Client: What surface does this 90-residue minibinder cover on its target, a DUF2267 domain-containing protein from Pontibacter?

Target sequence: MAFNFEDKQKDAINLLKKVAEEMGTDDLNKAGRVFRAVLQAIRDRLPVNDAVHFAAQLPTIWKGIYYDQYDPAKVPVKIRSQQEWINFIRSKNAFAANNDFIRDCDIVESFQAVFKALHHCISAGELQKVKDAMHHEIQELLEV

Starting binder: DDDLEILLNIFADFSNNPEVAYIFSQLKSVYEKYSNGKGSKEEIKKAFKEARKAVKKFIKKHGENPSPSSKAVALALEVILAELEELINS

Predicted structure:
């Protein structure tokens, strides 16, 4: 297909709608804040080469959001428990931490919802690499 | 355009990159002037030209040693800028 800016906007919104659906909400601003936080947490958990391969499959606008503030010198971030992962996601967006996912279970549910929605655009092989990068307690939460 | 507003909100609200946050605040300001009817067409076009200048400055600054990340951010900015231009000139 020919490159088209309107198509890139539509691709981004369509993926966001999938995320919102998996979260059980019709609030696209909430879904967007949650999606941004989870994407950037995944980005920083992955070694640089895996983070780049993962991003190659994101729609254009979400790829830009994913790479915002990316510092490859500081990755992969060590995550040694489910609680550390929850805290890490919470740290990515202070507004979301105070408004969108107050409880730890909200963060776990949001992470699972995003991971499920990502099957829309991310291949099973790349999602398996994300799962493999996680602590075993977190791996149990994810289906590829 | 509800889709554009949603994307602007997502980018603008919590970017910890001051350079990117500034650019998106400029783009969001143009959108708000247009959608709220609070600016003349001349004022909106002037604000858009300033936002476009900021985007082009970012692209030029990071184009000398582009990385996959700087390319991705630049392309996302170009998409938003193009959609905003189409909106305010419609």
């Amino acid at each position: 297909m020919a490159f088209n800016f309107e198509d890139k906007q539509k691709d981004a919104i369509n993926l966001l709608k999938k995320v919102a659906e998996e979260m059980g909400t019709d609030d696209l601003n909430k879904a967007g804040r949650v999606f941004r936080a989870v994407l950037q947490a995944i980005r920083d958990r992955l070694p640089v080469n895996d983070a780049v391969h993962f991003a190659a499959q994101l729609p254009t606008i979400w790829k830009g959001i994913y790479y915002d503030q990316y510092d490859p010198a500081k990755v992969p971030v060590k995550i040694r428990s489910q609680q550390e992962w929850i805290n890490f996601i919470r740290s990515k967006n202070a507004f979301a931490a105070n408004n969108d996912f107050i409880r730890d279970c909200d963060i776990v549910e949001s992470f699972q919802a995003v991971f499920k929605a990502l099957h829309h655009c991310i291949s099973a092989g790349e999602l398996q690499k994300v799962k493999d990068a996680m602590h075993h307690e977190i791996q149990e939460l994810l289906e590829v | 355009d509800d889709d554009l507003e949603i994307l602007l909100n997502i980018f603008a609200d919590f970017s910890n990159n001051p350079e990117v946050a500034y650019i998106f605040s400029q783009l969001k300001s143009v959108y708000e002037k247009y959608s709220n009817g609070k600016g003349s067409k001349e004022e909106i076009k002037k604000a858009f030209k300033e936002a476009r200048k900021a985007v082009k400055k970012f692209i030029k600054k990071h184009g000398e040693n582009p990385s996959p990340s700087s390319k991705a951010v630049a392309l996302a900015l170009e998409v938003i800028l193009a959609e905003l231009e189409e909106l305010i000139n419609s």

Consultant: It covers a mostly helical face, where hydrophobic side chains lie among charged and polar ones, using its first and fourth helices and the loop after helix 1. The structures are computed, so every effect on binding is a prediction rather than a measurement. Each variant is compared with the working design, the best binder so far.

Client: What about Phe14Ser with Ala72Pro? The binder's loop residue Phe14 lies against target Asn93 and Phe95 and has a backbone hydrogen bond to Arg36. Its Ala72, in helix 4, meets target Lys63 and Tyr67.

Consultant: The predicted effect is positive, and both swaps are kept. Ser14 retains the bond and settles against target Arg36, while Pro72 keeps the same neighbors. A smaller side chain may suit the loop, but either swap could be responsible.

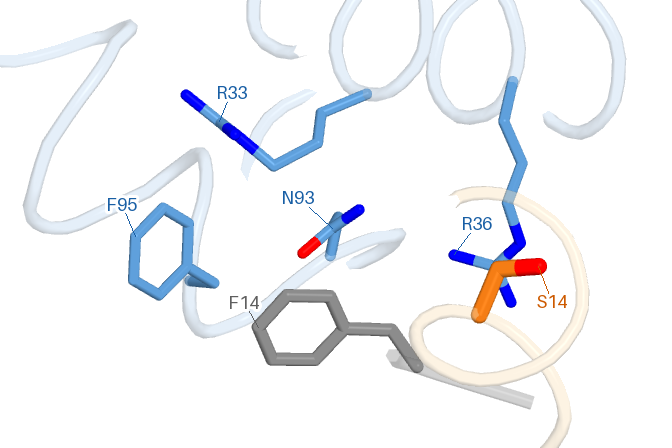
Phe14Ser near target Arg36, Asn93 and Phe95, with the old side chain gray, the new one orange and target residues blue. Each close-up shows one of several predicted models, with close polar atoms joined by dashes; the text follows the consensus of the predictions, so the two can differ.

Client: And Ile6Val with Ile80Met? Ile6, in helix 1, touches target Ile13 and Leu28, while Ile80, in helix 4, grazes target Ile61.

Consultant: This variant comes out behind in the prediction and is dropped. Val6 reaches only target Leu28, Met80 adds no contact, and the binder's loop loses contacts with target Arg36 and Asp68. Reduced hydrophobic coverage may contribute.

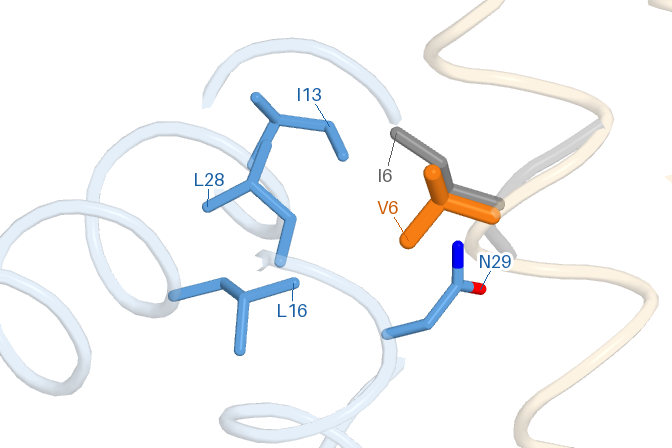
Ile6Val beside target Ile13 and Leu28.

Client: How about Asp1Ser with Glu83Leu? The terminal Asp1 brushes target Gln9. Glu83, in helix 4, rests on target Phe5, Glu6 and Gln9, hydrogen bonding to the Glu6 backbone.

Consultant: The pair is predicted to stabilize the complex greatly, and joins the working design. Ser1 remains peripheral, and Leu83 keeps the same partners without the hydrogen bond. Leucine plausibly suits the target's Phe5 ring and removes a negative charge near Glu6, though its share isn't isolated.

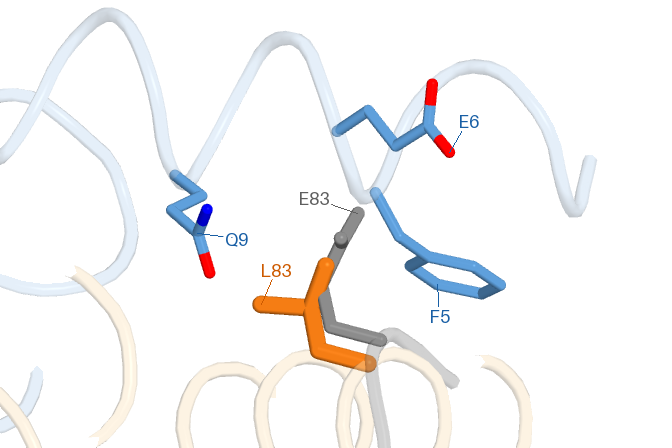
Glu83Leu among target Phe5, Glu6 and Gln9.

Client: What of Pro68Leu, Ser69Ala and Glu86Gln? Pro68, in a loop, skims target Tyr67. In helix 4, Ser69 touches target Tyr67 and Tyr70, and Glu86 sits near the like-charged target Glu6.

Consultant: They come out ahead in the prediction, and all carry forward. Leu68 reaches target Val52 and Tyr70, Ala69 stays on target Tyr67, and Gln86 hydrogen bonds to target Glu6. Added hydrophobic contact and relief of charge repulsion could both help.

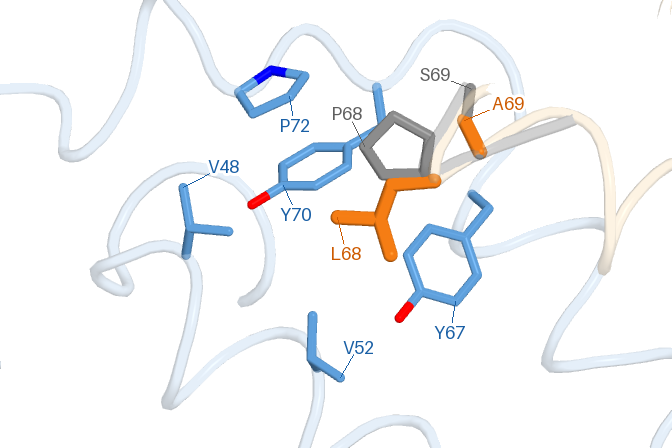
Ser69Ala and Pro68Leu near target Val52, Tyr67 and Tyr70.

Client: And Ser15Phe with Val79Ile? Loop residue Ser15 has no consistent partner at this stage. Val79, in helix 4, sits against target Phe5, Lys8 and Ile61.

Consultant: Here the predicted effect is negative, so neither stays. Ile79 adds target Phe3 and Thr60, but Phe15 finds no lasting partner, and helix 1 loses hydrogen bonds to target Asn29 and Arg36. Those losses may outweigh the extra packing.

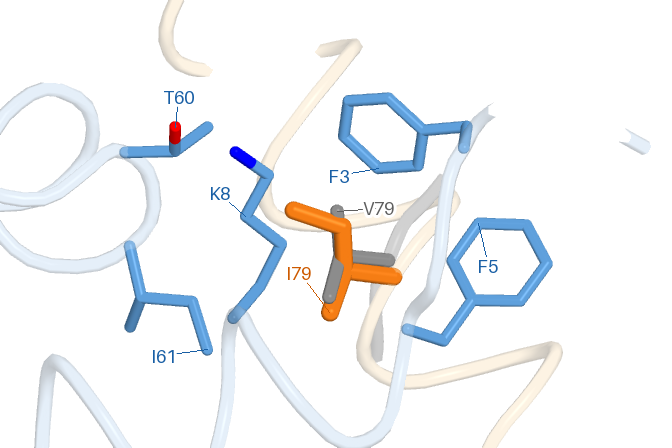
Val79Ile with target Phe3, Phe5, Lys8, Thr60 and Ile61.

Client: What happens with Asp3Tyr and Ile6Val in helix 1? Asp3 touches target Gln9 and Ile13, and Ile6 currently touches target Leu28.

Consultant: The prediction is about level, and the working design stands. Tyr3 lies against target Ile13, Lys17 and Leu28, hydrogen bonding to Lys17, while Val6 holds target Leu28. The swaps might offset each other, but the contacts don't settle that.

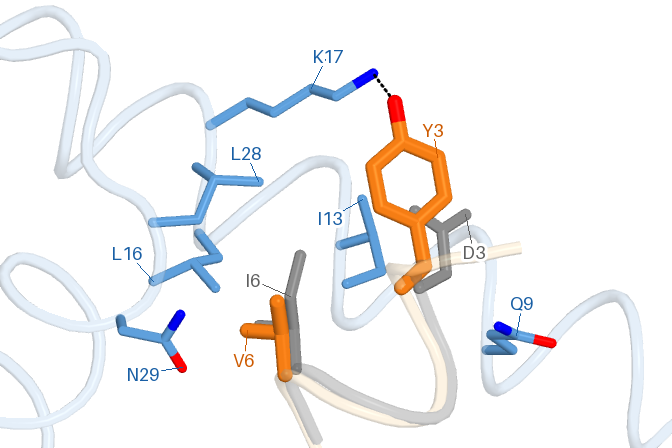
Asp3Tyr and Ile6Val near target Ile13, Lys17 and Leu28.

Client: How about Leu7Met with Asn17Met? Leu7, in helix 1, nestles among target Gln9, Ala12, Ile13 and Ile61. Loop residue Asn17 hydrogen bonds to target Asp68 and touches Gln69.

Consultant: These swaps are predicted to destabilize the complex and are set aside. Met7 retains only target Ile13, and Met17 makes backbone hydrogen bonds to target Asp68 and Gln69. Branched leucine probably fills its site better, although losing asparagine's polar side chain may also matter.

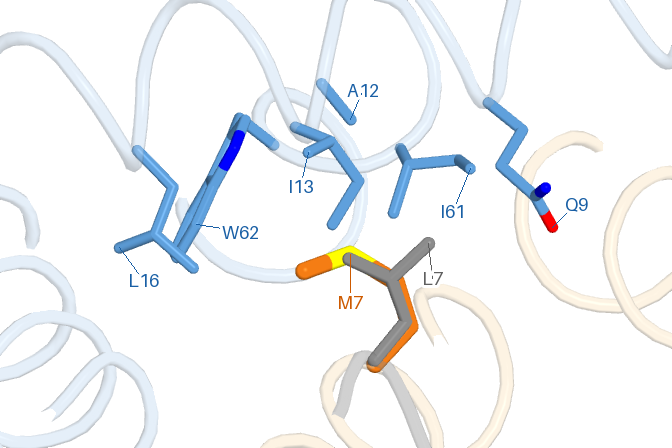
Leu7Met among target Gln9, Ala12, Ile13 and Ile61.

Client: And Ala82Gly alone? That helix 4 alanine rests on target Phe5.

Consultant: The predicted effect is neutral, and alanine stays. Gly82 hardly reaches the ring, which suggests the methyl group contributes little.

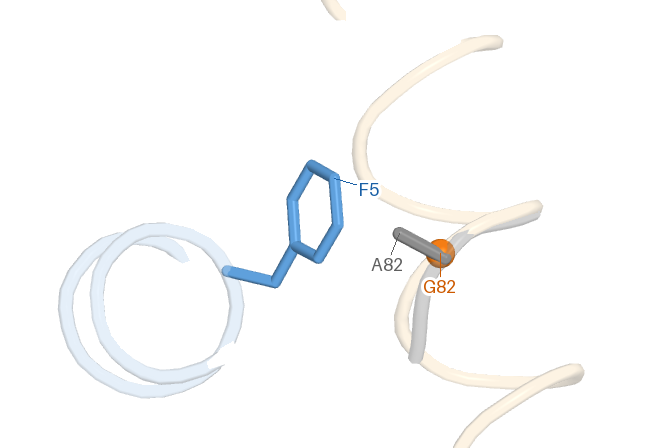
Ala82Gly beside target Phe5.

Client: What about Asn17Tyr with Ala82Phe? Asn17 engages target Asp68 and Gln69, and Ala82 meets target Phe5.

Consultant: The variant comes out behind in the prediction and isn't kept. Tyr17 loses the hydrogen bond and only skims its partners, while Phe82 gains no new ones. Both variants replacing Asn17 fall behind, hinting that its small amide suits target Asp68, though neither changes it alone.

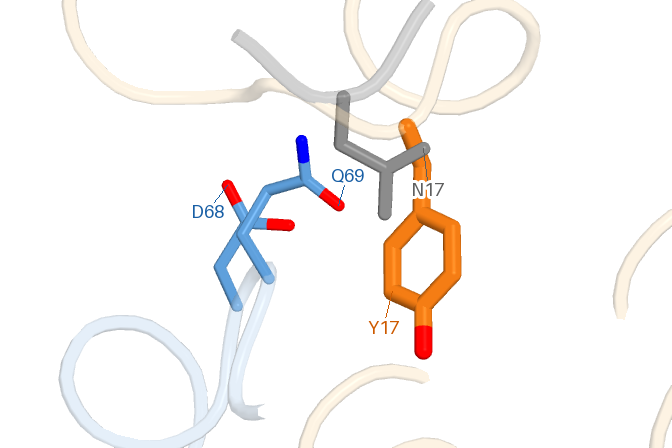
Asn17Tyr near target Asp68 and Gln69.

Client: How do Leu68Tyr and Ala76Val fare? Leu68 touches target Val52 and Tyr70, and Ala76, in helix 4, lightly brushes target Thr60, Ile61 and Gly64.

Consultant: The prediction hardly moves, so neither is adopted. Tyr68 adds target Val48, Tyr67 and Pro72, and Val76 meets target Ile61. However, binder Val73 leaves target Tyr67 and binder Val79 leaves target Ile61, so the gains may be traded against losses.

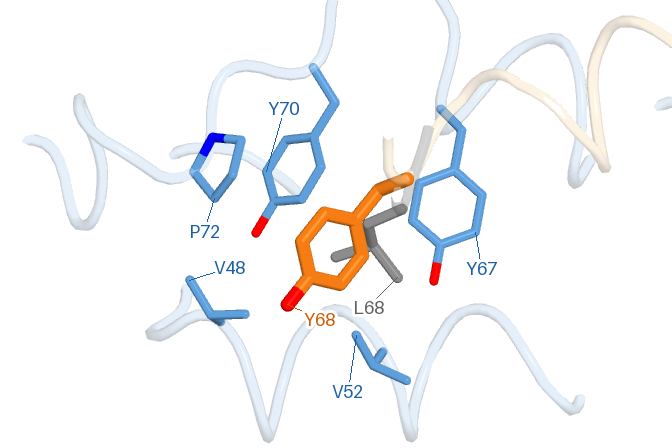
Leu68Tyr among target Val48, Val52, Tyr67, Tyr70 and Pro72.

Client: And Val73Pro? This helix 4 valine leans on target Tyr67.

Consultant: Its predicted effect is negative, and valine remains. Pro73 touches target Gly64 and Tyr67, but binder Ala69 loses target Tyr67, and binder Val20 loses target Asp68. Proline lacks the backbone hydrogen that helices use for bonding, so it may distort this turn.

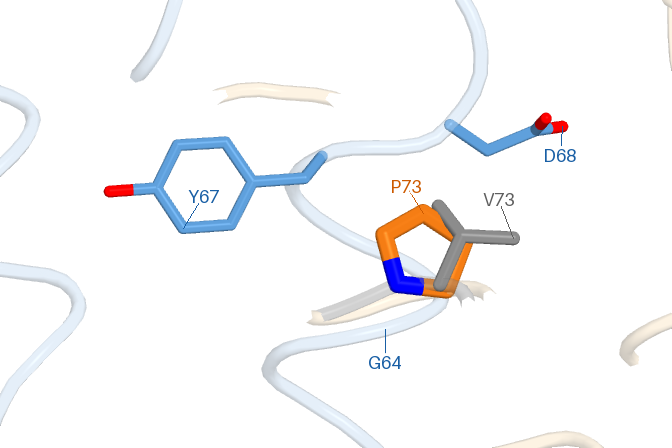
Val73Pro near target Gly64, Tyr67 and Asp68.

Client: What does Ala76Val do alone, given alanine's faint contact with target Thr60, Ile61 and Gly64?

Consultant: It comes out even in the prediction and is left out. Val76 again meets target Ile61 while binder Val73 loses target Tyr67, so extra bulk seems merely to redistribute contact.

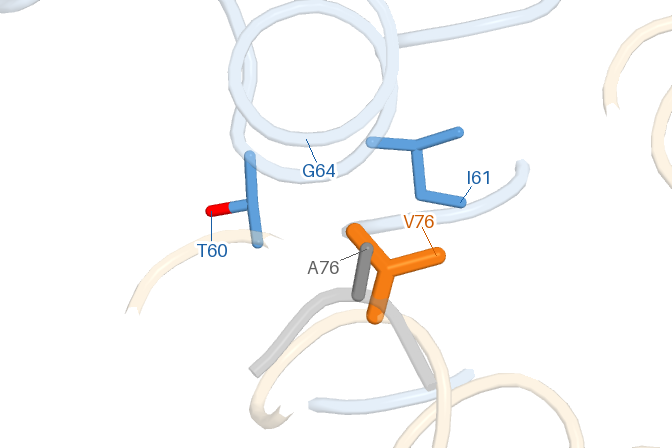
Ala76Val beside target Thr60, Ile61 and Gly64.

Client: How about Ala12Pro? The binder's Ala12, in the loop after helix 1, has no regular target partner.

Consultant: This swap is predicted to stabilize the complex and enters the working design. Pro12 makes a backbone hydrogen bond to target Arg36. Its ring probably restricts the loop to a shape that presents a carbonyl to the arginine.

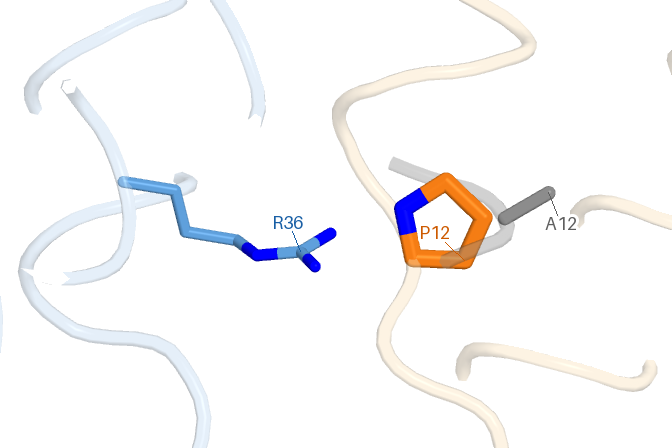
Ala12Pro beside target Arg36.

Client: And Asn9Gln with Ser15Phe? Asn9, in helix 1, now just grazes target Asn29, as Ser15 does target Phe95.

Consultant: The predicted effect is strongly negative, and both are discarded. Gln9 still grazes target Asn29, Phe15 has no settled partner, and binder Phe11 loses target Ile61. These small changes don't explain so large a drop.

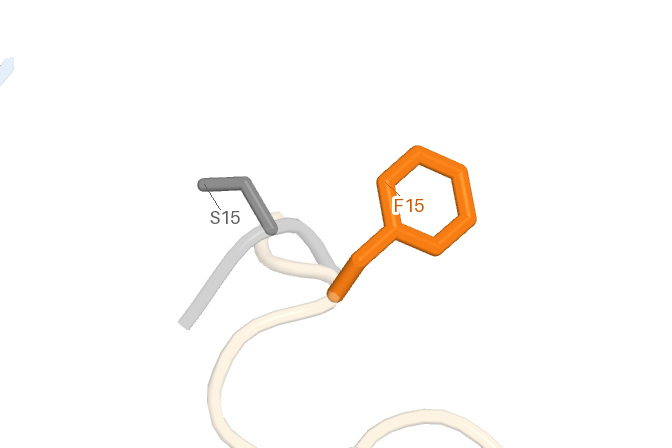
Ser15Phe, with the old binder laid onto the new pose and no target residue near enough to draw.

Client: What about Val79Ile by itself? Val79 still touches target Phe5, Lys8 and Ile61.

Consultant: Predicted binding is essentially unchanged, so valine stays. Ile79 adds target Phe3 and Thr60 to no evident benefit. That points toward Ser15Phe as the liability in their earlier pairing.

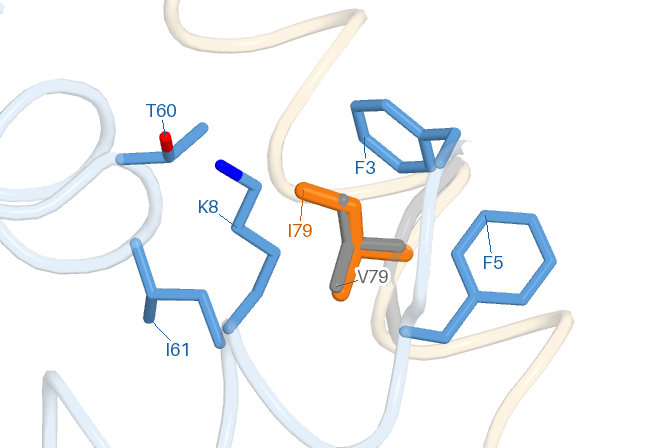
Val79Ile among target Phe3, Phe5, Lys8, Thr60 and Ile61.

Client: Suppose Ser15Phe, Ala21Arg and Val79Ile come together? Ser15 skims target Phe95, Ala21 in helix 2 has no consistent target contact, and Val79 sits as before.

Consultant: That variant comes out far behind in the prediction and is dropped. Phe15 now lies on target Gly64, Ile65 and Asp68, Arg21 brushes target Phe95, and Ile79 adds target Thr60. Meanwhile, binder Leu7 loses target Ile61, and binder Ile10 loses target Gly32 and its bond to Arg36. Phenylalanine may disturb the loop and the adjoining helix, though Arg21 could contribute.

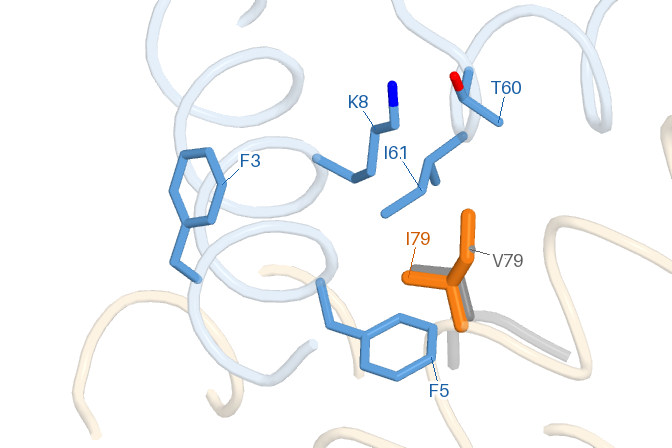
Val79Ile near target Phe5, Lys8, Thr60 and Ile61.

Client: And Val73Pro with Val79Ile? Val73 now touches target Tyr67 and Asp68, and Val79 touches target Phe5, Lys8 and Ile61.

Consultant: Together they are predicted to destabilize the complex, so both valines remain. Pro73 meets target Gly64 and Tyr67, Ile79 adds target Thr60, and binder Ala69 shifts from target Tyr67 to Tyr70. Proline is the likelier cause, since Val79Ile alone is neutral.

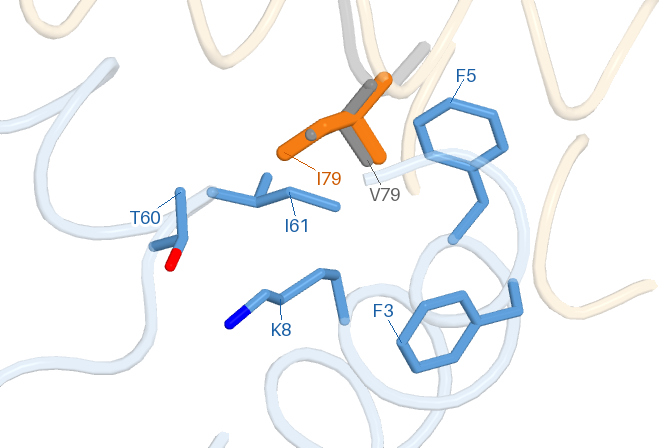
Val79Ile beside target Phe5, Lys8, Thr60 and Ile61.

Client: What does Val73Pro alone do in this working design, where valine touches target Tyr67 and Asp68?

Consultant: It comes out behind in the prediction and is not kept. Pro73 again meets target Gly64 and Tyr67. Binder Asp13 gains a salt bridge to target Arg36, but binder Ile10 and Pro12 lose their backbone bonds to it. A distorted helix 4 may alter how the whole binder sits.

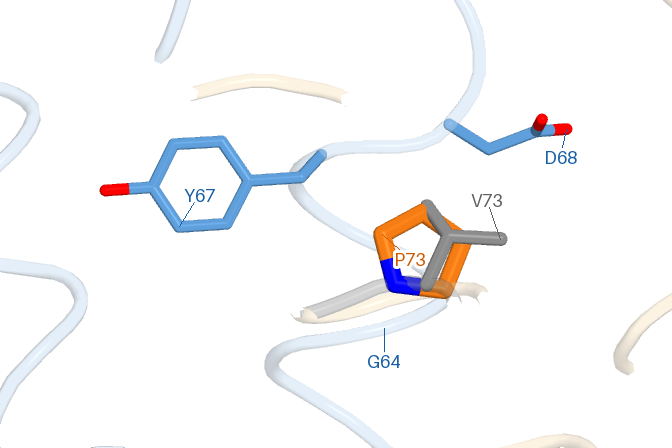
Val73Pro with target Gly64, Tyr67 and Asp68.

Client: Which design is best overall?

Consultant: The one carrying Asp1Ser, Ala12Pro, Phe14Ser, Pro68Leu, Ser69Ala, Ala72Pro, Glu83Leu and Glu86Gln. It comes out far ahead of the start in the prediction, with a confidently modeled interface.

Final binder: SDDLEILLNIFPDSSNNPEVAYIFSQLKSVYEKYSNGKGSKEEIKKAFKEARKAVKKFIKKHGENPSLASKPVALALEVILALLEQLINS

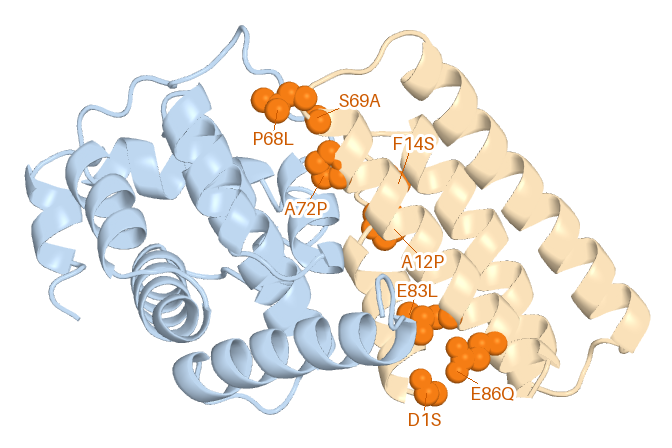
The final complex, with the target pale blue, the binder pale orange and side chains that differ from the start as orange spheres.

Client: So what does this target want from a binder?

Consultant: The predictions favor hydrophobic faces on both contacting helices. The binder's Ile6, Leu7, Ile10 and Phe11 cover target Ile13, Leu28, Ile61, Trp62 and Ile65. Its Val79 and Leu83 flank target Phe5, while its Leu68, Ala69, Pro72 and Val73 cover the patch around target Tyr67 and Tyr70.

Near target Glu6, they favor uncharged residues, leucine at binder position 83 and glutamine at 86, though both arrive alongside other swaps. In the binder's loop, they favor Pro12 for a backbone bond to target Arg36, and probably small polar residues at 14, 15 and 17.

They argue against proline at binder position 73 and, less directly, phenylalanine at 15 or methionine at 7. Extra bulk at 76 or 79 brings new contacts but no predicted gain.